# Editing a nanobody against the UPF0235 protein GX532_02435

A glutamine in a loop, just after two consecutive helical phenylalanines, is the landmark of this site on GX532_02435, a UPF0235 protein from Clostridia bacterium. The site also includes a cysteine-bearing helix and a charged stretch near the end of the chain. The binder is a nanobody (VHH).

Target sequence: MSAVMVTKTPGGIKFKVKVQPRASRNEITGWQGDALKVRLTAPPVDGEANQACLKFLAAFFQVARRQVNITSGLKGRTKTIEITGLTVDEFKQCLKDKNKKI

Starting nanobody: QVQLVETGGGLVQPGGSLKLSCAASGSISSFFRTGWYRQAPGKQRELVATMWSSGNTNSEDSVKGRFTISRDNAKNTVYLQMNSLKPEDTAVYYCNANNGRKGGRSYWGQGTQVTVSS

Computed backbone of the complex, before any changes:
């Protein structure tokens, strides 16, 4: 469990993701260093990968899309994500529920 | 396995209220998260409200202050109280639940129609 990899913010939580585009399916595969590895089918085209990442994370954590934001790393594959209205415990539970490797 | 059955939908006038119920065939208290989604014709399914085992809730901005999710563990039932209904709330409403077991599952009901029109 990587408790230090996700931190509380005033409105929710933040964590890093590392995006792998052109994957066979959208999925979270586990931690790679201090970032959560997120595979996306979307191509690595500016804007498209970011929108796919936000859409996938919102669906994965079952929150509204407006609750999921990229706060840094818009042009890189490593991004900082903030999810408002979600606690650290809820984040961890979602990961365990949907992915045995985490 | 768990089955979820939604009831309580129907035709209602704008400004009216409905209370949806989602009855579970198994213990609802074992789920770490329960929630409601809706899907209008030609649109993607969207989150309406969620409730975590902690009691923490989240809701979509368009329903905030009008819809309230709750549960009764003794009856294995999750509710959605919908007040001040608008025509744009017209959709099929689905109950969803996620258990907290390793390799856990997401369960969906078959949906109940809510139609808001004069």
């Amino acid at each position: 469990m990587s408790a230090v990899m996700v931190t509380k913010t005033p409105g929710g939580i933040k964590f890093k993701v590392k995006v792998q585009p052109r994957a066979s399916r959208n999925e979270i595969t586990g931690w790679q260093g201090d970032a959560l590895k997120v595979r996306l089918t979307a191509p690595p085209v500016d804007g498209e990968a970011n929108q796919a990442c936000l859409k996938f994370l919102a669906a994965f954590f079952q929150v509204a899309r407006r609750q999921v934001n990229i706060t840094s790393g818009l042009k890189g594959r490593t991004k900082t994500i903030e999810i408002t209205g979600l606690t650290v415990d809820e984040f961890k539970q979602c990961l365990k529920d949907k992915n045995k490797k985490i | 396995q768990v089955q979820l059955v939604e009831t309580g939908g129907g035709l209602v006038q704008p400004g009216g209220s409905l209370k949806l119920s989602c009855a579970a065939s198994g213990s609802i208290s074992s789920f770490f998260r329960t929630g409601w989604y809706r899907q209008a014709p030609g649109k993607q399914r969207e989150l309406v409200a969620t409730m975590w085992s902690s009691g923490n809730t989240n809701s979509e901005d368009s329903v905030k202050g009008r819809f309230t999710i709750s549960r009764d563990n003794a009856k294995n039932t999750v509710y959605l109280q919908m007040n001040s209904l608008k025509p744009e709330d017209t959709a099929v409403y689905y109950c969803n639940a996620n258990n907290g077991r390793k390799g856990g599952r997401s369960y969906w009901g078959q949906g109940t129609q809510v139609t808001v029109s004069s």

All structures and effects on binding described here come from computation, and none has been measured. Residues are numbered sequentially along each chain, not by an antibody scheme. Every edit is in the binder, and each mutant is built on the running best and compared with it. The starting nanobody, our first running best, has no reliable placement on the target.

## N56Q/N96L/N98P

N56Q/N96L/N98P ranks lower in the prediction than the start. It lengthens an amide in CDR2 and replaces two CDR3 amides with side chains that cannot hydrogen bond. Neither design docks convincingly, so there are no contacts to explain the loss.

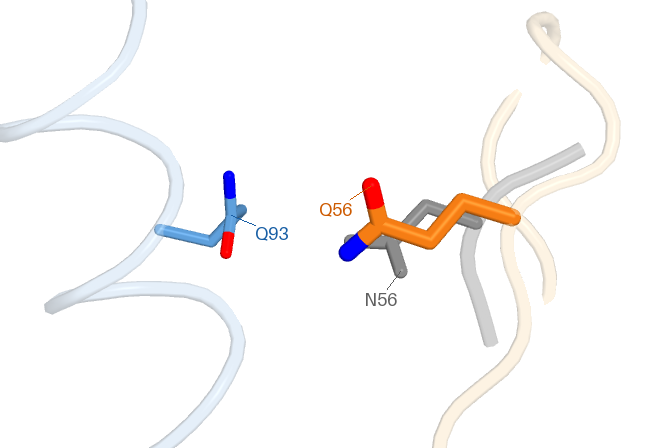
N56Q near target Gln93, with the old binder laid onto the new pose, the old side chain gray, the new one orange and target residues blue. Dashes in these pictures mark polar contacts in a single prediction; the description keeps to bonds found in a majority of the models.

## W52F

With W52F, the predicted effect is negative. The edit shrinks an aromatic side chain in CDR2 and removes its ring NH. The placement stays uncertain, so this says little about which ring the target prefers, and the start remains the running best.

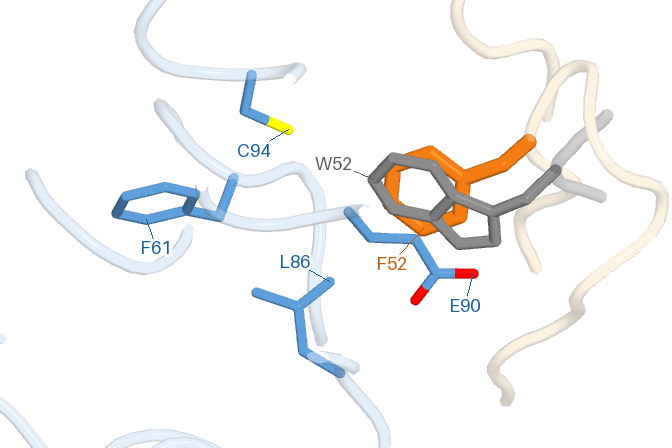
W52F with target Phe61, Leu86, Glu90 and Cys94.

## R33I/K102R

R33I/K102R brings a large predicted gain and becomes the running best. The nanobody now has a credible pose, with Ile33 of CDR1 resting against target Gln62 and Arg102 of CDR3 just grazing target Lys96 and Asp97. A compact hydrophobic residue may fit beside the glutamine more easily than a long, charged arginine, although the two edits cannot be credited separately.

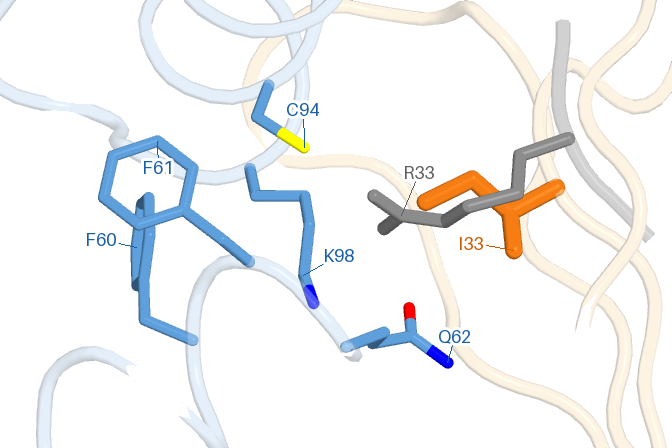
R33I with target Phe60, Phe61, Gln62, Cys94 and Lys98.

## N56S/N98T/R101H

N56S/N98T/R101H comes out behind in the prediction. In CDR2, Asn56 packs against target Glu90 and hydrogen bonds to both it and the target's Gly85 backbone; the shorter serine keeps only the bond to Glu90. In CDR3, Thr98 gives up the bond from Asn98 to target Gln62 and leans on target Lys98 instead. His101, like the arginine, only brushes target Asp97.

Binder Arg102 gains a bond to the backbone of target Ile102, but the two lost amide bonds plausibly matter more.

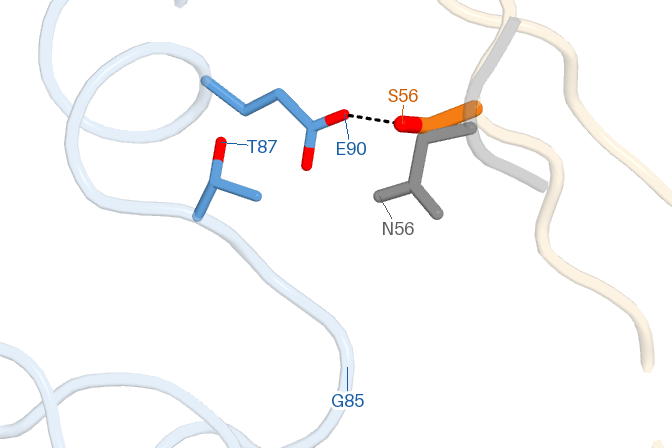
N56S with target Gly85, Thr87 and Glu90.

## F32M/G100L

F32M/G100L is much less likely to bind, by the model. The ring of Phe32 in CDR1 lies across target Gln93, Cys94, Asp97 and Lys98, whereas methionine reaches only Gln93. Leu100 in CDR3 packs against target Asp97 and Lys98, where glycine hardly made contact, and framework Gln44 loses its hydrogen bond to target Lys55. The leucine may be crowding space the ring used to fill, but either edit could be responsible.

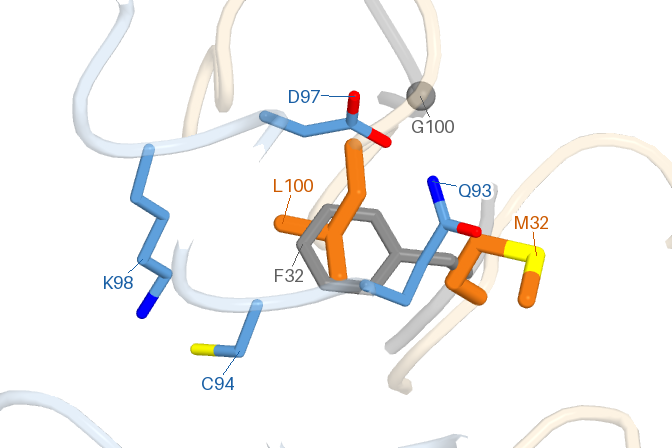
F32M and G100L with target Gln93, Cys94, Asp97 and Lys98.

## S59I

S59I produces a large predicted loss, and the pose is no longer trustworthy. Ser59 of CDR2 only skims target Ala64 and Gln67, so its contacts do not account for the drop. A side chain branched next to the backbone might disturb the local conformation.

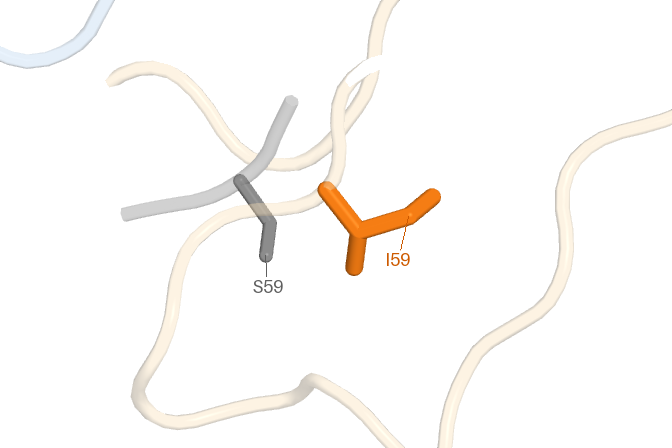
S59I, with no target residue close enough to be drawn.

## F32H/N99K/R102K

F32H/N99K/R102K leaves the prediction about level and is not kept. His32 covers less of the target than phenylalanine, packing only on Gln93, but it hydrogen bonds to target Gln93 and Asp97. Polar bonds may thus make up for lost packing. Both new CDR3 lysines stay peripheral: Lys99 grazes target Asp97, as the asparagine did, and Lys102 lightly touches the target's tail.

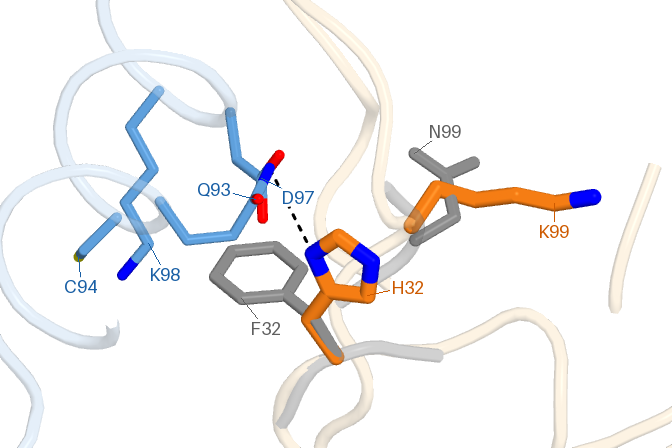
F32H and N99K with target Gln93, Cys94, Asp97 and Lys98.

## W52F

W52F, now made alongside Ile33 and Arg102, ranks higher in the prediction and is carried forward. Phenylalanine packs against the same target residues as tryptophan: Leu86, Glu90 and Cys94. The differences lie nearby. Binder Phe32 trades target Asp97 and Lys98 for Glu90, while binder Asn58 and Glu60 gain packing on target Val63 and Ala64, respectively.

The smaller ring seems to let the binder settle differently. The same edit was a predicted loss on the undocked start, so its value depends on the rest of the design.

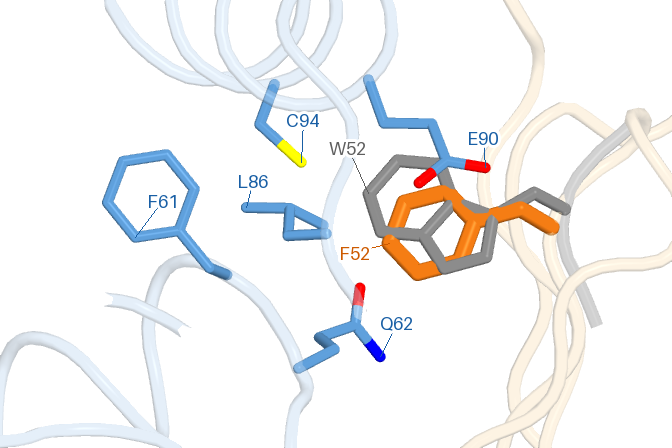
W52F with target Phe61, Gln62, Leu86, Glu90 and Cys94.

## N58D/G104Y

The predicted effect of N58D/G104Y is strongly negative, and no reliable pose remains. Asn58 in CDR2 packs on target Val63 and Gln67 and hydrogen bonds to the latter. Aspartate keeps its shape but swaps a donor for a negative charge. Gly104 in CDR3 makes a backbone-to-backbone bond with target Asp97, a close approach that a tyrosine could obstruct. Either change might unseat the binder.

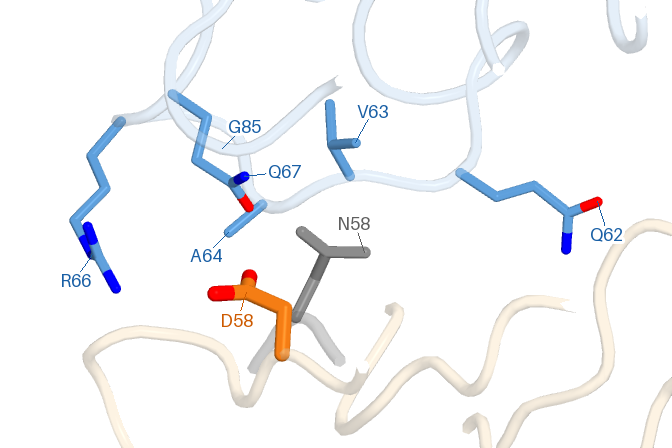
N58D, laid onto the earlier design's pose, with target Val63, Arg66 and Gln67 among the neighbors.

## F32V/S59Y/R101Q

F32V/S59Y/R101Q falls far behind in the prediction. Valine is short, and of the three target residues under Phe32 (Glu90, Gln93 and Cys94) it retains only Gln93. Tyr59 remains marginal beside target Ala64, and Gln101 lacks the backbone bond that Arg101 made to target Asp97.

Binder Gly103 also loses its backbone bond to that aspartate, and binder Glu60 lets go of target Ala64 and Arg65. The interface appears to loosen at both ends, with no single edit clearly to blame.

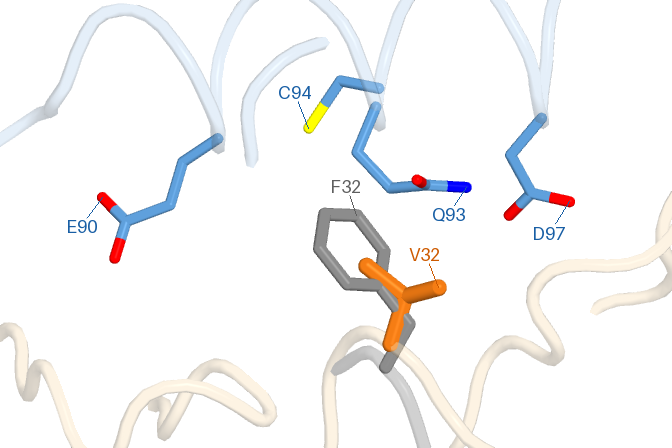
F32V with target Glu90, Gln93, Cys94 and Asp97.

## I33N/G100D

For I33N/G100D the model predicts a steep loss and finds no dependable docking. Asparagine replaces the hydrophobic Ile33, which packs on target Gln62. Aspartate replaces Gly100, whose backbone bonds to target Gln93. The first edit may weaken the packing, and the second may bring a negative charge too near target Asp97.

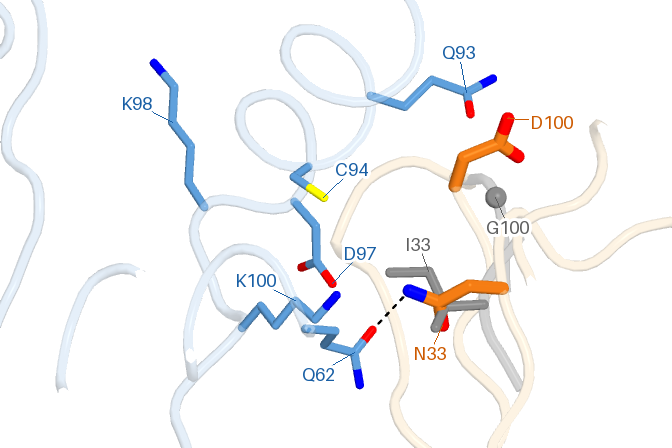
I33N and G100D with target Gln62, Gln93, Cys94, Asp97 and Lys98.

## G100P

G100P ranks far lower in the prediction, again without a credible pose. Proline has no backbone NH and allows a much narrower range of conformations than glycine. With the rest of this CDR3 unchanged, it probably cannot preserve the arrangement that bonds the binder's backbone to target Gln93.

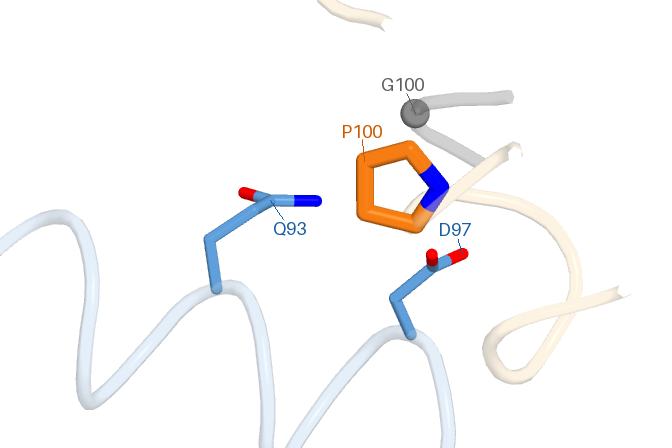
G100P, laid onto the earlier design's pose, with target Gln93 and Asp97.

## F32L/G100P/R101G

F32L/G100P/R101G comes out ahead in the prediction and takes over as the running best. Leu32 keeps the packing on target Gln93 and Cys94 but leaves Glu90. Pro100 exchanges glycine's bond to target Gln93 for a backbone bond to target Lys98, and its ring packs against target Phe60 and Cys94. Gly101 only skims those same three residues, and the backbone bonds from binder positions 101 and 103 to target Asp97 disappear.

Binder Asn98, Asn99 and Arg102 gain packing on target Gln62, Lys98 and Asp97, respectively, although binder Glu60 loses target Ala64 and Arg65. Since proline alone was a large predicted loss, it seems to need one or both companions. Glycine may let the loop bend, and leucine may leave room for the ring.

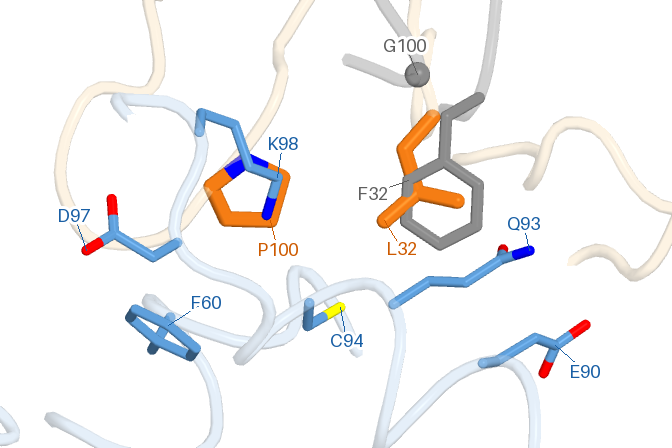
F32L and G100P with target Phe60, Gln93, Cys94, Asp97 and Lys98.

## N58D/R102K

N58D/R102K makes binding far less likely, by the model, and the placement becomes uncertain. Binder Asn58 again stands to lose its amide bond to target Gln67. Binder Arg102 packs on target Asp97 and pairs its backbone with target Lys98, contacts that lysine might in principle keep. Suspicion falls on N58D, which has featured in two collapsed poses, though never on its own.

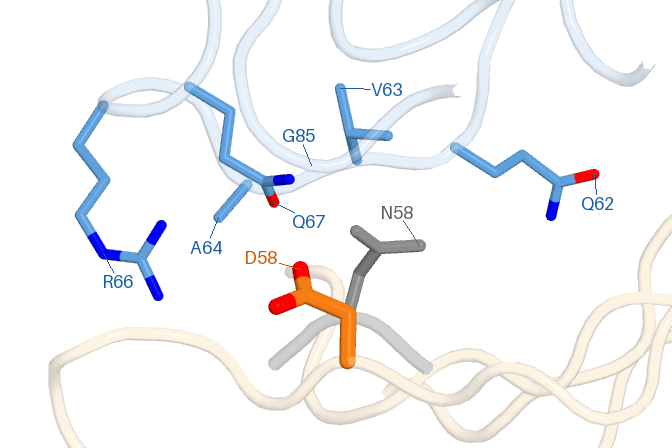
N58D, laid onto the earlier design's pose, with target Gln62, Val63, Arg66 and Gln67 among the neighbors.

## P100E

P100E gives a large predicted loss. Glutamate merely brushes target Lys98, losing proline's backbone bond to it and the packing on target Phe60 and Cys94. Binder Asn98 also stops packing on target Gln62. A flexible, charged side chain seems ill suited to this nonpolar patch, even with a lysine close by.

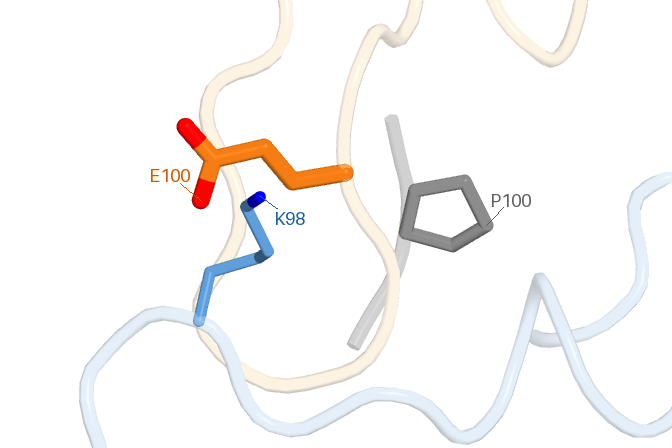
P100E beside target Lys98, with the old binder laid onto the new pose.

## P100W

With P100W, the predicted effect is sharply negative. Tryptophan packs on target Gln93 instead of Phe60 and Cys94, and binder Asn98, Asn99 and Arg102 all lose packing contacts. Hydrophobicity alone is apparently not enough: proline probably contributes a compact fit and a loop shape that positions its neighbors.

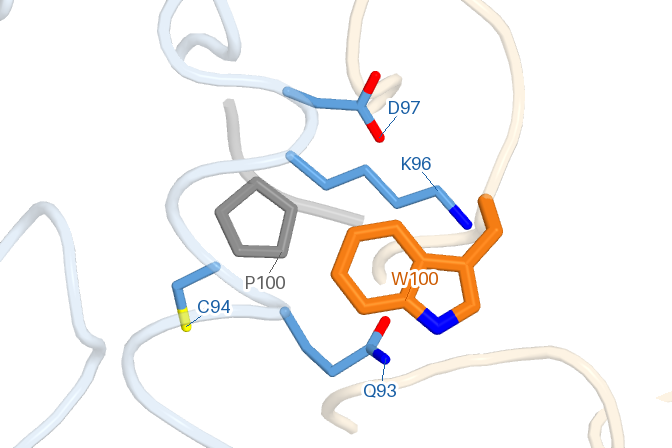
P100W with target Gln93, Cys94, Lys96 and Asp97.

## S59R

S59R makes essentially no difference to the prediction, so serine stays. In the running best, the backbone of Ser59 bonds to target Arg66, while arginine here only grazes target Ala64. That bond seems dispensable. Size alone cannot explain the earlier result with isoleucine, since this longer side chain is tolerated.

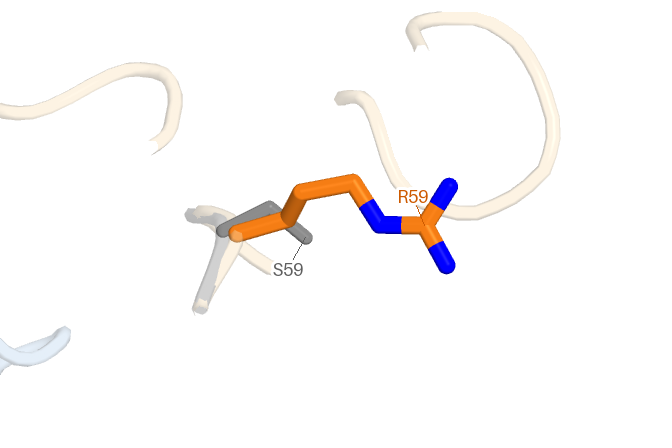
S59R, with no target residue near enough to be drawn.

## F52I

F52I drops far down the predicted ranking and has no convincing pose. Binder Phe52 lies against target Leu86, Glu90 and Cys94. Isoleucine is also hydrophobic, but shorter and branched, and probably cannot span the surface that either aromatic ring covers.

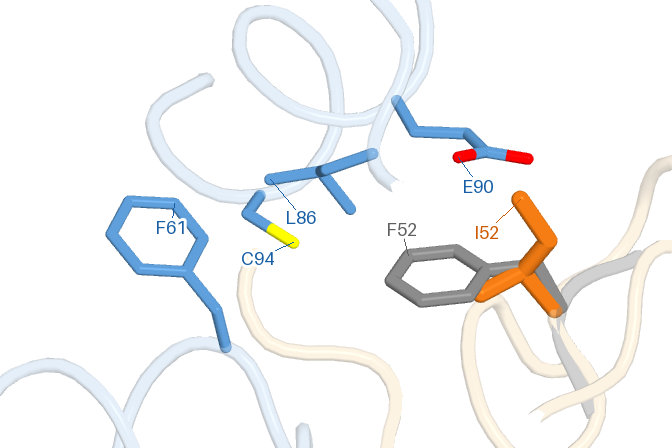
F52I, laid onto the earlier design's pose, with target Phe61, Leu86, Glu90 and Cys94.

## L32N

L32N is less likely to bind, by the model. Leucine packs on target Gln93 and Cys94, whereas asparagine, similar in size but polar, makes only glancing contact with them and with target Lys98. Unlike the earlier histidine, it forms no hydrogen bonds that might compensate.

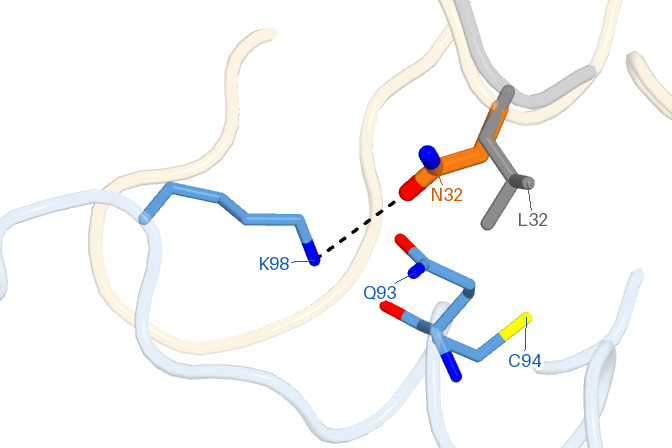
L32N with target Gln93, Cys94 and Lys98.

## The resulting design

The best design overall carries F32L/R33I/W52F/G100P/R101G/K102R. It ranks far higher than the start in the prediction, and its interface is modelled with confidence.

Final nanobody: QVQLVETGGGLVQPGGSLKLSCAASGSISSFLITGWYRQAPGKQRELVATMFSSGNTNSEDSVKGRFTISRDNAKNTVYLQMNSLKPEDTAVYYCNANNPGRGGRSYWGQGTQVTVSS

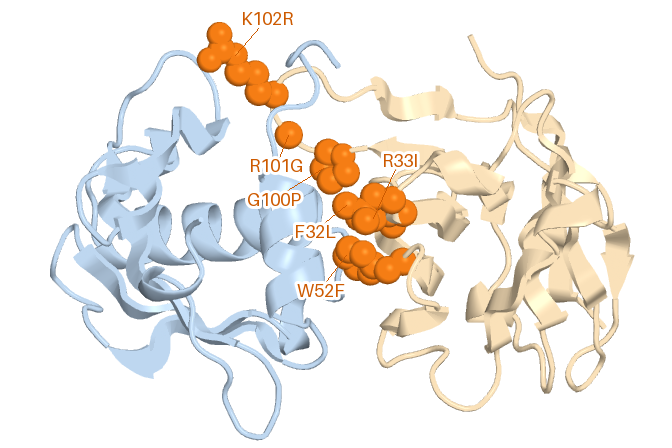
The whole final complex, with the target pale blue, the binder pale orange and side chains that differ from the start as orange spheres.

## What this target wants from a binder

The predictions favor nonpolar packing around target Cys94. Three binder residues meet there: an aromatic at 52, best as phenylalanine; leucine at 32; and proline at 100, which also reaches target Phe60. The proline is favored only as tested with Leu32 and Gly101.

Target Gln62 is the polar hub. Binder Tyr37, Asn96 and Asn98 hydrogen bond to it, Thr50 bonds to its backbone, and Ile33 and Leu47 pack against it. Around the rim, the modelled interface uses small polar binder residues, with Ser54 and Asn56 on target Glu90 and Asn58 on target Gln67. Binder Asp61 forms a salt bridge with target Arg66, although binder Lys64 puts a like charge nearby. Binder Asn99 and Arg102 hold the target's tail at Asp97 and Lys98.

The predictions argue against isoleucine at binder positions 52 and 59, asparagine at 32, and glutamate or tryptophan in place of Pro100. Less certainly, because these edits came in groups, they favor keeping Ile33 and the amides at 56, 58 and 98, and in particular avoiding aspartate at 58.